The target is transcription elongation factor GreA from Anaeromyxobacter sp.

Target sequence: MQRVPMTKGGLVRLKDELRRLKSVERPKIVKEIAEARAHGDLSENAEYHAAKEKQSHIEGRIAQVEHWIASAEVIDVTKHAGDRVVFGATVSLEDAESGDQVTYRIVGELEADLKQGKISVTSPIARALIGRSEGDTVVVRSPGGEKEYEIQSVAFVEEELPTESE

Starting minibinder sequence: GDEPPSGYLTPEQMLAKIRELKRRGEDFRPFIFFEPETGEFPFLLIVLDNGSQYLAEANPEELARLKAAAQ

Computed backbone of the complex, before any changes:
């Protein structure tokens, strides 16, 4: 089995999702199915069939997340002392043409979320950045054409835990 | 320092690095990636216990050699 690199926060989030799926979603859908069966005619019971479909998705997601957790290997970026872009780096970029700034964190495939600035280590932009240092220029191809960026800073900041689980 | 603790290596440099690590009995963790949409341009990342990272982009033949050496 090939290991997949992941940040500490990414693994915590997967484990939290698995716990919620098993302790909340799975029991909830089992109860919904039982309630739907109590309505009688199962062959034409849309509520029952919708619940069974939802159960299938929940079980599929559980299996998927279990596989990801088993495959994950946490890379501790706080041990890194260098200033080159590698897995776990937080990289600030400046668009050479517009002067606009953007910040990305290079993470594992399972943690990618562009809205939060998290890009997969396998993405074209991450691959263009890896091995580079502050002051280096990279060219990234996008649907709108090629963009040229200058690396403004490279930092390694570990995200410990999500604070949203209240 | 003068030498970066991490870096981008040619496949030949990565092979030499892996053989040196194994000769010294030093642990490292290998990861293999492929371009998500094409499955092309595979690369190998190795991560050492001290946090150093080395990356090499390798064609399939080079990757097979690196993988065998990392075993």
């Amino acid at each position: 089995m090939q290991r997949v690199p992941m940040t500490k926060g990414g693994l915590v989030r997967l484990k939290d999702e698995l716990r919620r799926l098993k302790s909340v979603e799975r029991p909830k859908i089992v109860k919904e199915i039982a309630e739907a069966r109590a309505h009688g005619d199962l062959s034409e019971n849309a509520e029952y069939h919708a619940a069974k479909e939802k159960q299938s998705h929940i079980e599929g997601r559980i299996a998927q997340v279990e596989h990801w957790i088993a495959s994950a290997e946490v890379i501790d970026v706080t041990k890194h002392a260098g200033d080159r872009v590698v897995f776990g780096a937080t990289v600030s970029l400046e668009d050479a043409e517009s002067g606009d700034q953007v910040t990305y964190r290079i993470v594992g495939e399972l943690e990618a979320d562009l809205k939060q600035g998290k890009i997969s280590v396998t993405s074209p932009i991450a691959r263009a950045l890896i091995g580079r240092s502050e002051g280096d220029t990279v060219v990234v191809r996008s649907p709108g054409g090629e963009k040229e960026y200058e690396i403004q800073s490279v930092a390694f900041v570990e995200e410990e835990l999500p604070t949203e689980s209240e | 320092g003068d030498e970066p603790p991490s870096g981008y290596l040619t496949p030949e440099q990565m092979l030499a690095k892996i053989r040196e690590l194994k000769r010294r009995g030093e642990d490292f963790r290998p990861f293999i990636f492929f371009e998500p949409e094409t499955g092309e341009f595979p690369f190998l990342l190795i991560v050492l216990d001290n946090g150093s990272q080395y990356l090499a982009e390798a064609n399939p033949e080079e990757l097979a050699r690196l993988k065998a050496a990392a075993q």

All the structures and binding effects here are computed predictions, and none has been measured.

Swapping in P4Y/F31S/F33L/Q53Y is predicted to leave us with a far weaker binder. In the starting design, binder F31 lies against target R3, V4, P5, E73 and I75, while binder F33 covers target P5, V121 and T122. The mutant has no reliable bound structure. Losing both aromatic rings is a plausible cause, though we cannot separate that from the other swaps.

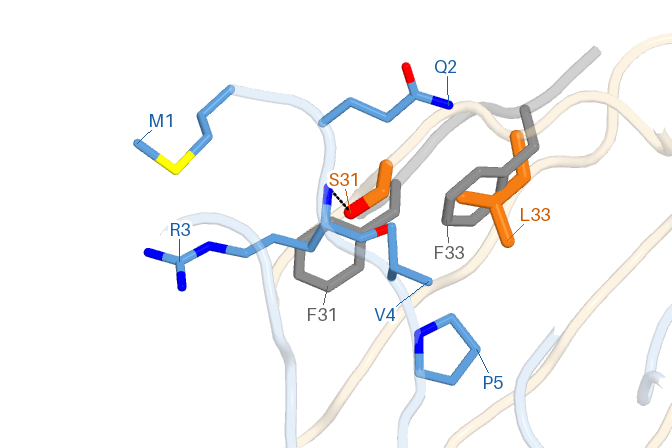
F31S and F33L near target Q2, R3, V4 and P5, with the old binder laid onto the new pose, old side chains gray, new ones orange and target residues blue. In every panel, a dashed line is a polar contact in that particular model; only those that persist from model to model count as bonds in the text.

The Y8E/D49E/Q53S/L55I mutant is a far stronger predicted binder than the starting design. The pose shifts, and binder E8 forms a salt bridge with target R127. On the binder's third strand, the small S53 keeps a hydrogen bond to the backbone of target F87, and I55 meets target V121, T122 and R127. Binder position 49 loses its backbone bond to target K79. Charge pairing and a closer strand fit may both contribute. This becomes the parent sequence, on which we build.

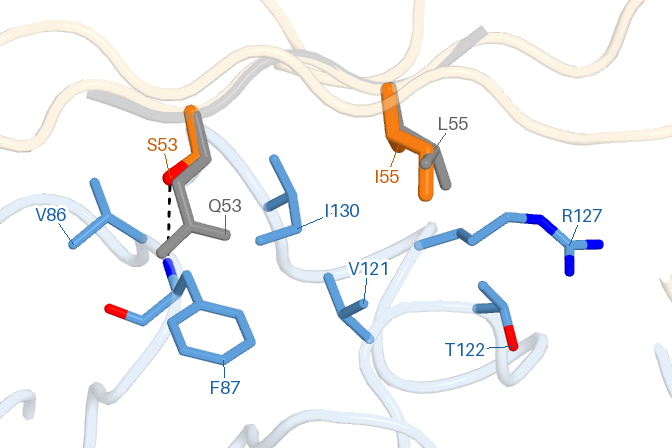
Q53S and L55I among target V86, F87, V121, T122, R127 and I130, with the old binder laid onto the new pose.

A quick pass on R29L/I55Q: it seems to hurt predicted binding badly. Leucine at binder position 29 still touches target E73, but cannot make arginine's salt bridge to it or its hydrogen bond to the backbone of target V74. Binder Q55 bonds to the backbone of target R127 but leaves target V121 and T122. Either loss could matter, and we keep the parent sequence.

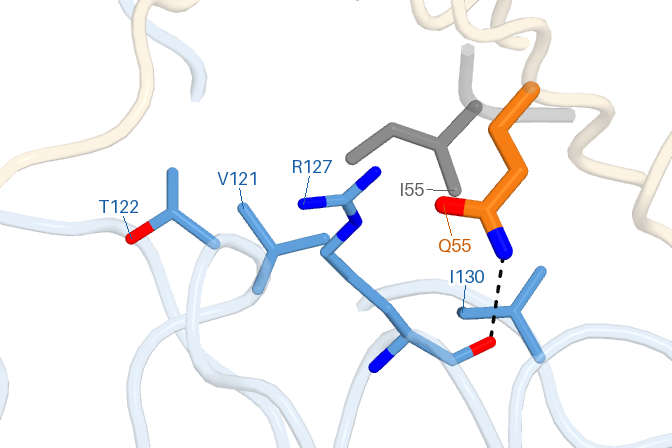
I55Q beside target V121, T122, R127 and I130.

I32T/F41P/L44M/S52D in the binder slightly favors binding in the prediction. Binder D52 pairs with the oppositely charged target R84, and the backbones of binder T32 and P41 hydrogen-bond to target Q2 and R127, respectively. Binder M44 makes no lasting contact. The salt bridge from binder E8 disappears, which may offset part of the gain. We carry all four swaps forward.

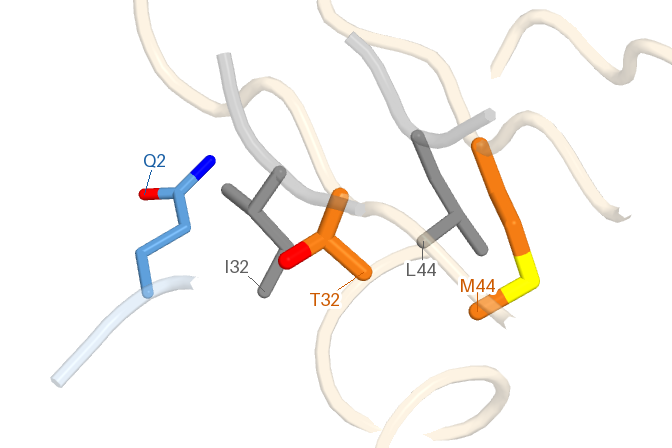
I32T and L44M, with target Q2.

Next is E40V/P41E, which probably weakens predicted binding. Binder position 40 moves from target P124 to T122, and position 41 trades its backbone hydrogen bond to target R127 for a salt bridge. That sounds attractive, but binder E35 also ends up near target E109, and repulsion between these acids may cancel the benefit. The parent sequence stays.

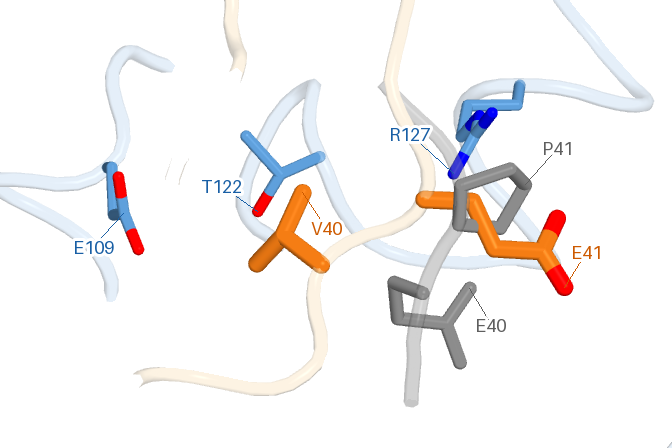
E40V and P41E near target E109, T122 and R127, with the old binder laid onto the new pose.

Relative to the parent sequence, G7H/F31V/F34W/I55M is predicted to strongly disfavor complex formation. Binder V31 reaches only target P5 and I75, a fraction of the patch that phenylalanine covers, and binder M55 lets go of target R127. The pose shifts and binder R29 loses its salt bridge. New contacts from binder H7 to target I130 and G131 apparently cannot compensate, so we drop these swaps.

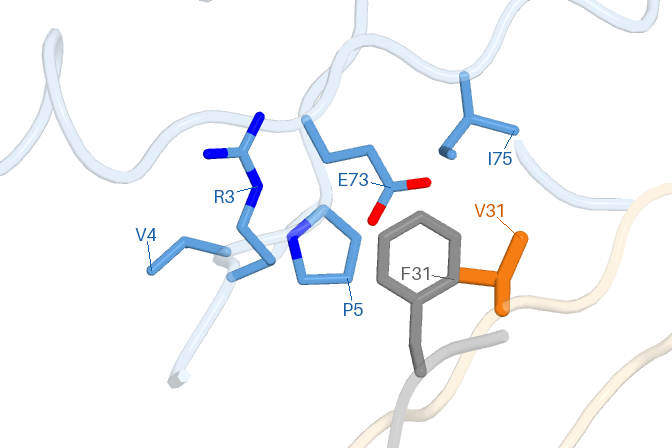
F31V against target R3, V4, P5, E73 and I75.

Swapping in T32I/P41Y/S53Q/I55L is expected to leave the binder weaker. The backbone bonds from binder positions 32 and 41 survive, but the pose moves. Binder Q53 lacks serine's backbone bond to target R84, and binder L55 keeps target I130 while losing R127. The third strand may fit less well with its original residues restored, though no swap is isolated. We stay with the parent sequence.

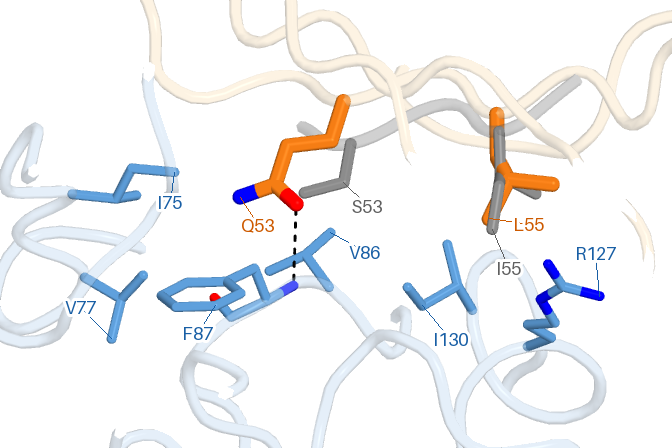
S53Q and I55L near target V86, F87, R127 and I130.

The S6P/V47D/G51N/D52A mutant is about the same as the parent sequence in predicted binding. In a shifted pose, binder P6 rests on target G131 and R132, and binder N51 engages target H80 and R84. Meanwhile, binder D47 gives up the hydrophobic contact with target I75, and binder A52 cannot form a salt bridge with target R84. Gains and losses appear to balance, and nothing carries forward.

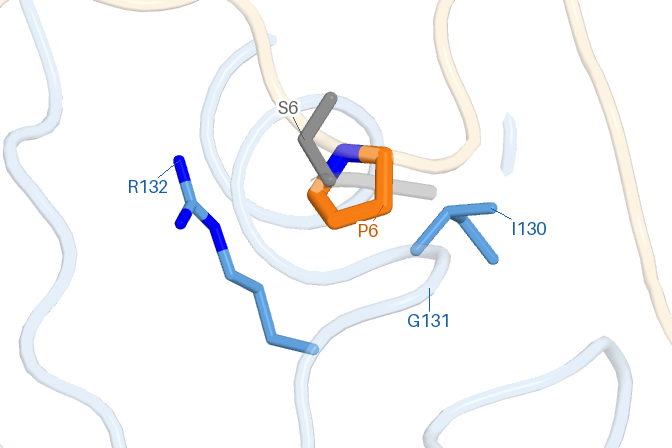
S6P beside target I130, G131 and R132.

A quick look at P11A/K17V: it seems to help predicted binding. Both positions lie in the binder's first helix, and neither holds a contact with the target before or after. Elsewhere, binder G7 gains a backbone-to-backbone hydrogen bond with target G131, binder E8 regains target R127, and binder F33 reaches target V121. The effect is presumably indirect, and the contacts do not tell us how it arises. This is our new parent sequence.

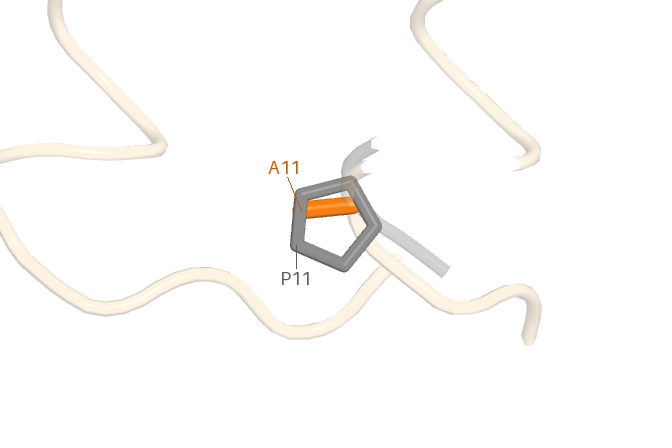
P11A, with no target residue close enough to draw.

E3L/T10S/P42I/K67R has a roughly neutral influence on computed binding. These binder positions have at most glancing contact with the target, before or after. Small rearrangements go both ways: binder F34 settles against target Q2, while binder P36 leaves target T122. Such peripheral changes appear tolerated, but we do not keep them.

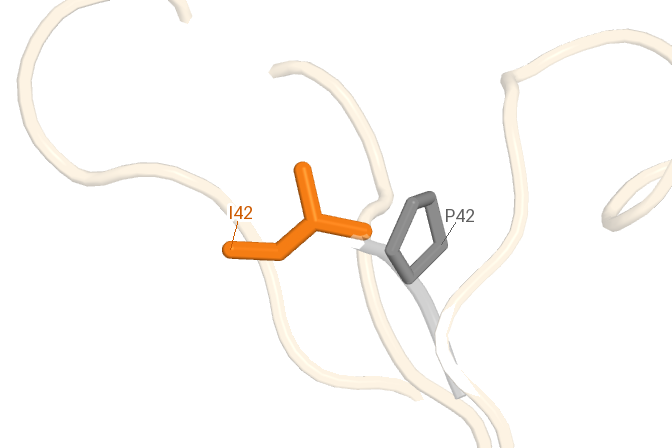
P42I, with no target residue near enough to show.

Now R29N/P41Y/V47W/D52Q, which greatly weakens predicted binding. No dependable pose emerges, so we can reason only from the parent sequence. Asparagine lacks the charge and reach that binder R29 uses at target E73 and V74, and tryptophan may be too bulky where binder V47 meets target I75. We set the whole mutant aside.

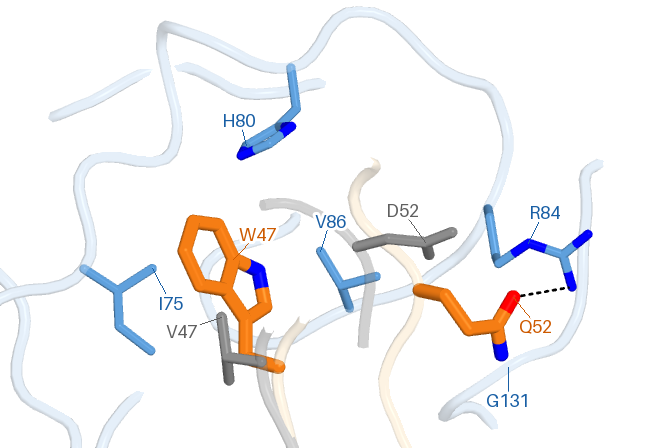
D52Q and V47W near target I75, H80, R84 and V86.

Relative to the parent sequence, M14L/A58V seems to disfavor complex formation in the model. Neither binder position, one in the first helix and one in a loop, has a persistent target contact with either side chain. Binder G7 loses its bond to target G131, and binder P36 leaves target T122, but the link to these swaps is unclear. The parent sequence stands.

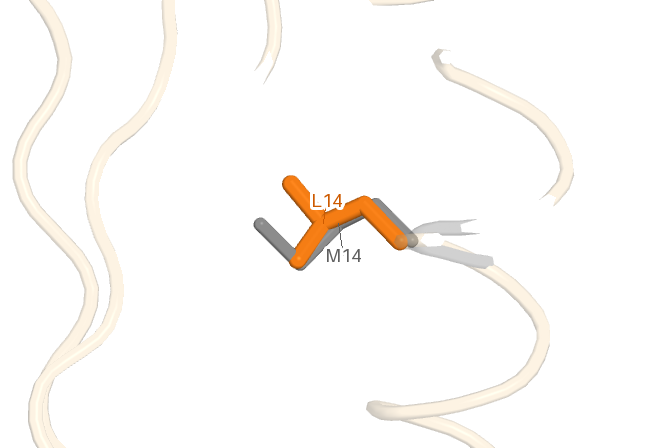
M14L, with no target residue within drawing distance.

Swapping in S6D/F31Y/E40T/F43W is predicted to leave an about equally good binder. Binder Y31 covers the same patch as phenylalanine and adds a hydrogen bond to target E73, although binder R29 loses its salt bridge there. Binder W43 extends to target V121, binder T40 leaves target P124, and binder D6 contacts target R132 while approaching the like-charged D136. Aromatic replacements seem acceptable in this combination, but we keep the parent sequence.

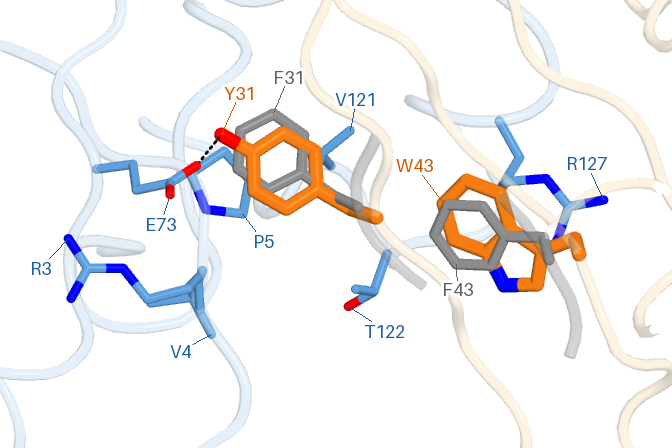
F31Y and F43W with target R3, V4, P5, E73, V121, T122 and R127.

The F33E/F43Y/S53N/I55L mutant is a weaker predicted binder than the parent sequence. Binder positions 43, 53 and 55 keep their partners, whereas E33 loses the ring's packing against target P5, V121 and T122. A charged side chain is a poor match for that largely nonpolar surface, which makes F33E the likeliest cause, although it is not tested alone. None of these swaps is kept.

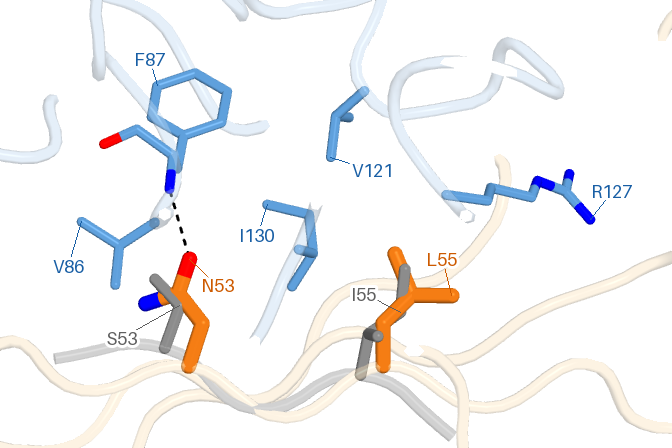
S53N and I55L beside target V86, F87, V121, R127 and I130.

A quick pass on E8D/F31N/V47W/D52Y: it seems to hurt predicted binding severely. The binder cannot be placed on the target with confidence. As in earlier mutants, a lost ring at binder position 31 or extra bulk at 47 could disrupt the packing around target I75. The shorter binder D8 might also struggle to reach target R127. We return to the parent sequence.

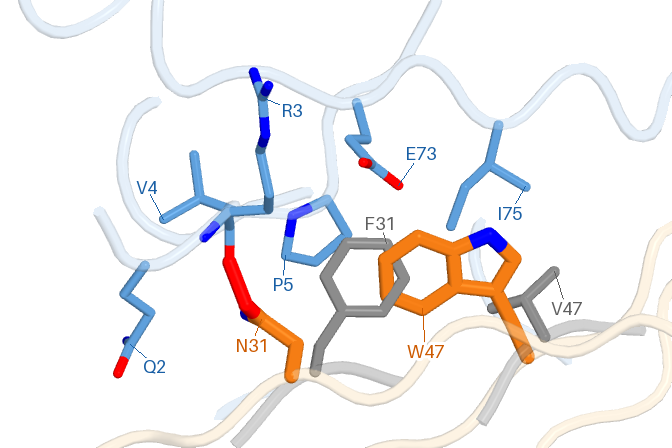
F31N and V47W near target R3, V4, P5, E73 and I75.

R29K/F43Y, within the binding region, probably disfavors binding in the prediction. Binder K29 preserves the salt bridge with target E73 but loses the hydrogen bond to the backbone of target V74. Binder Y43 gains a hydrogen bond to target R127 and loses target T122. Arginine's branched head may supply something that charge alone does not, though either swap could be responsible. Neither carries forward.

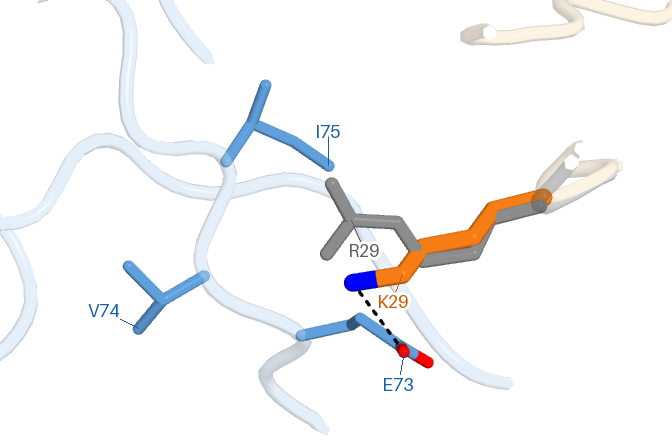
R29K beside target E73, V74 and I75.

Then comes R29I/T32H, which weakens computed binding. Binder I29 still touches target E73, but without the salt bridge or the bond to target V74. Binder H32 retains the backbone bond to target Q2 and loses the one from threonine's side chain. Both swaps remove polar contacts from the first strand, a plausible reason for the decline, and the parent sequence remains.

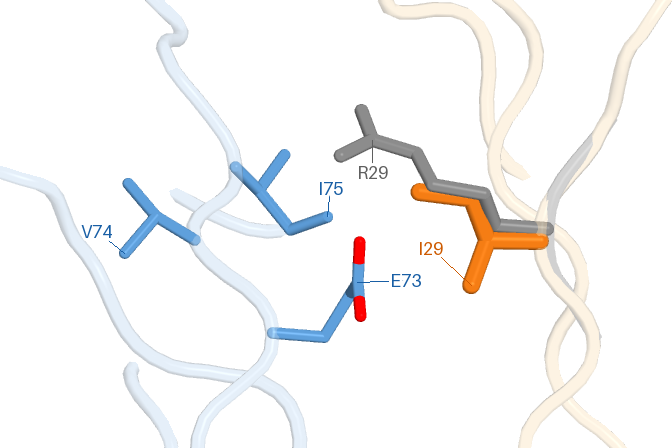
R29I next to target E73, V74 and I75.

Relative to the parent sequence, P42A/E49D is predicted to disfavor complex formation. Binder P42 only grazes target R127, and neither new residue makes a steady contact. Elsewhere, binder T32 loses its hydrogen bonds to target Q2. Removing proline might loosen its loop, but the local contacts do not explain the result. We leave both swaps behind.

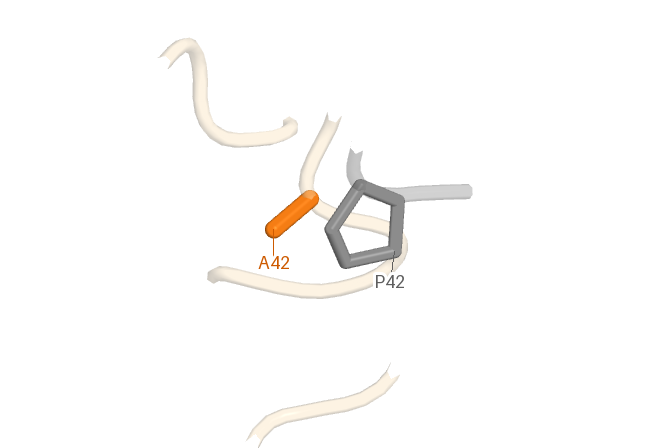
P42A, with no target residue close enough to appear.

Swapping in V17A/N50S/S53N/I55L is expected to leave the binder about as good as before. Binder N53 keeps serine's contacts with target V86 and F87, and binder L55 holds target I130 but not R127. Binder S50 loses a backbone bond to target H80, perhaps offset by new bonds from binder P5 and S6 to target R132. So S53N/I55L can be tolerated, which adds to our suspicion of F33E earlier. The parent sequence is unchanged.

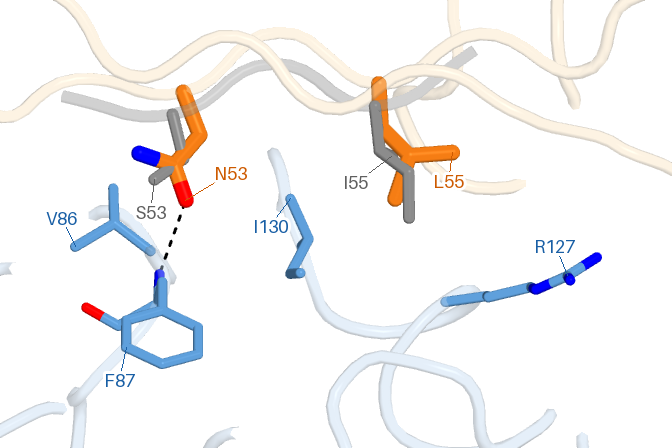
S53N and I55L with target V86, F87, R127 and I130.

The best design overall combines Y8E/D49E/Q53S/L55I, I32T/F41P/L44M/S52D and P11A/K17V. It is predicted to bind far better than the start, with a confidently modelled interface.

Final sequence: GDEPPSGELTAEQMLAVIRELKRRGEDFRPFTFFEPETGEPPFMLIVLENGDSYIAEANPEELARLKAAAQ

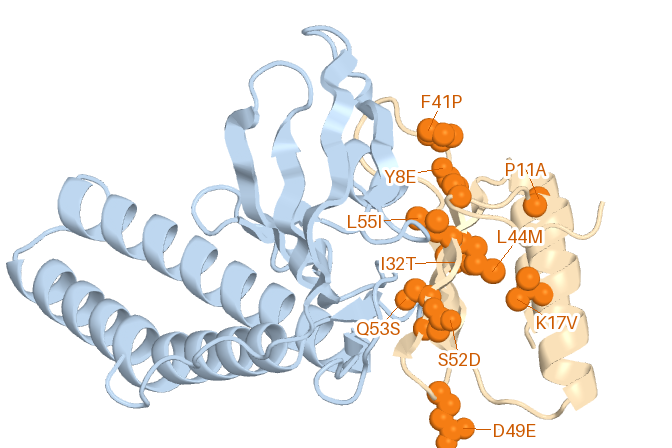
The whole final complex, with the target pale blue, the binder pale orange and side chains that differ from the start as orange spheres.

So what does GreA want from a binder? On the first strand, the predictions favor an aromatic ring at binder position 31, spread over target R3, V4, P5, E73 and I75, and phenylalanine at 33, against target P5, V121 and T122. They favor arginine at binder position 29, which reaches both target E73 and the backbone of V74. Every mutant replacing it fares worse or probably worse, although each carries other swaps too. Binder T32 adds hydrogen bonds to target Q2.

On the second strand, the favored design lays hydrophobic F43, L45 and V47 across target T122, P5, F87 and I75, though aspartate at 47 is tolerated in one combination. On the third, the predictions lean toward a small polar residue at 53, bonding to the backbone of target F87, and a branched hydrophobic one at 55, against target I130. Binder E8 and the backbone of P41 engage target R127. Away from the interface, binder A11 and V17 are favored as a pair.

The predictions argue against mutants that strip the ring from binder position 31 or 33, put tryptophan at 47, or place glutamine or methionine at 55. They also suggest that an added salt bridge is no guarantee of improvement, and that a swap can matter without touching the target.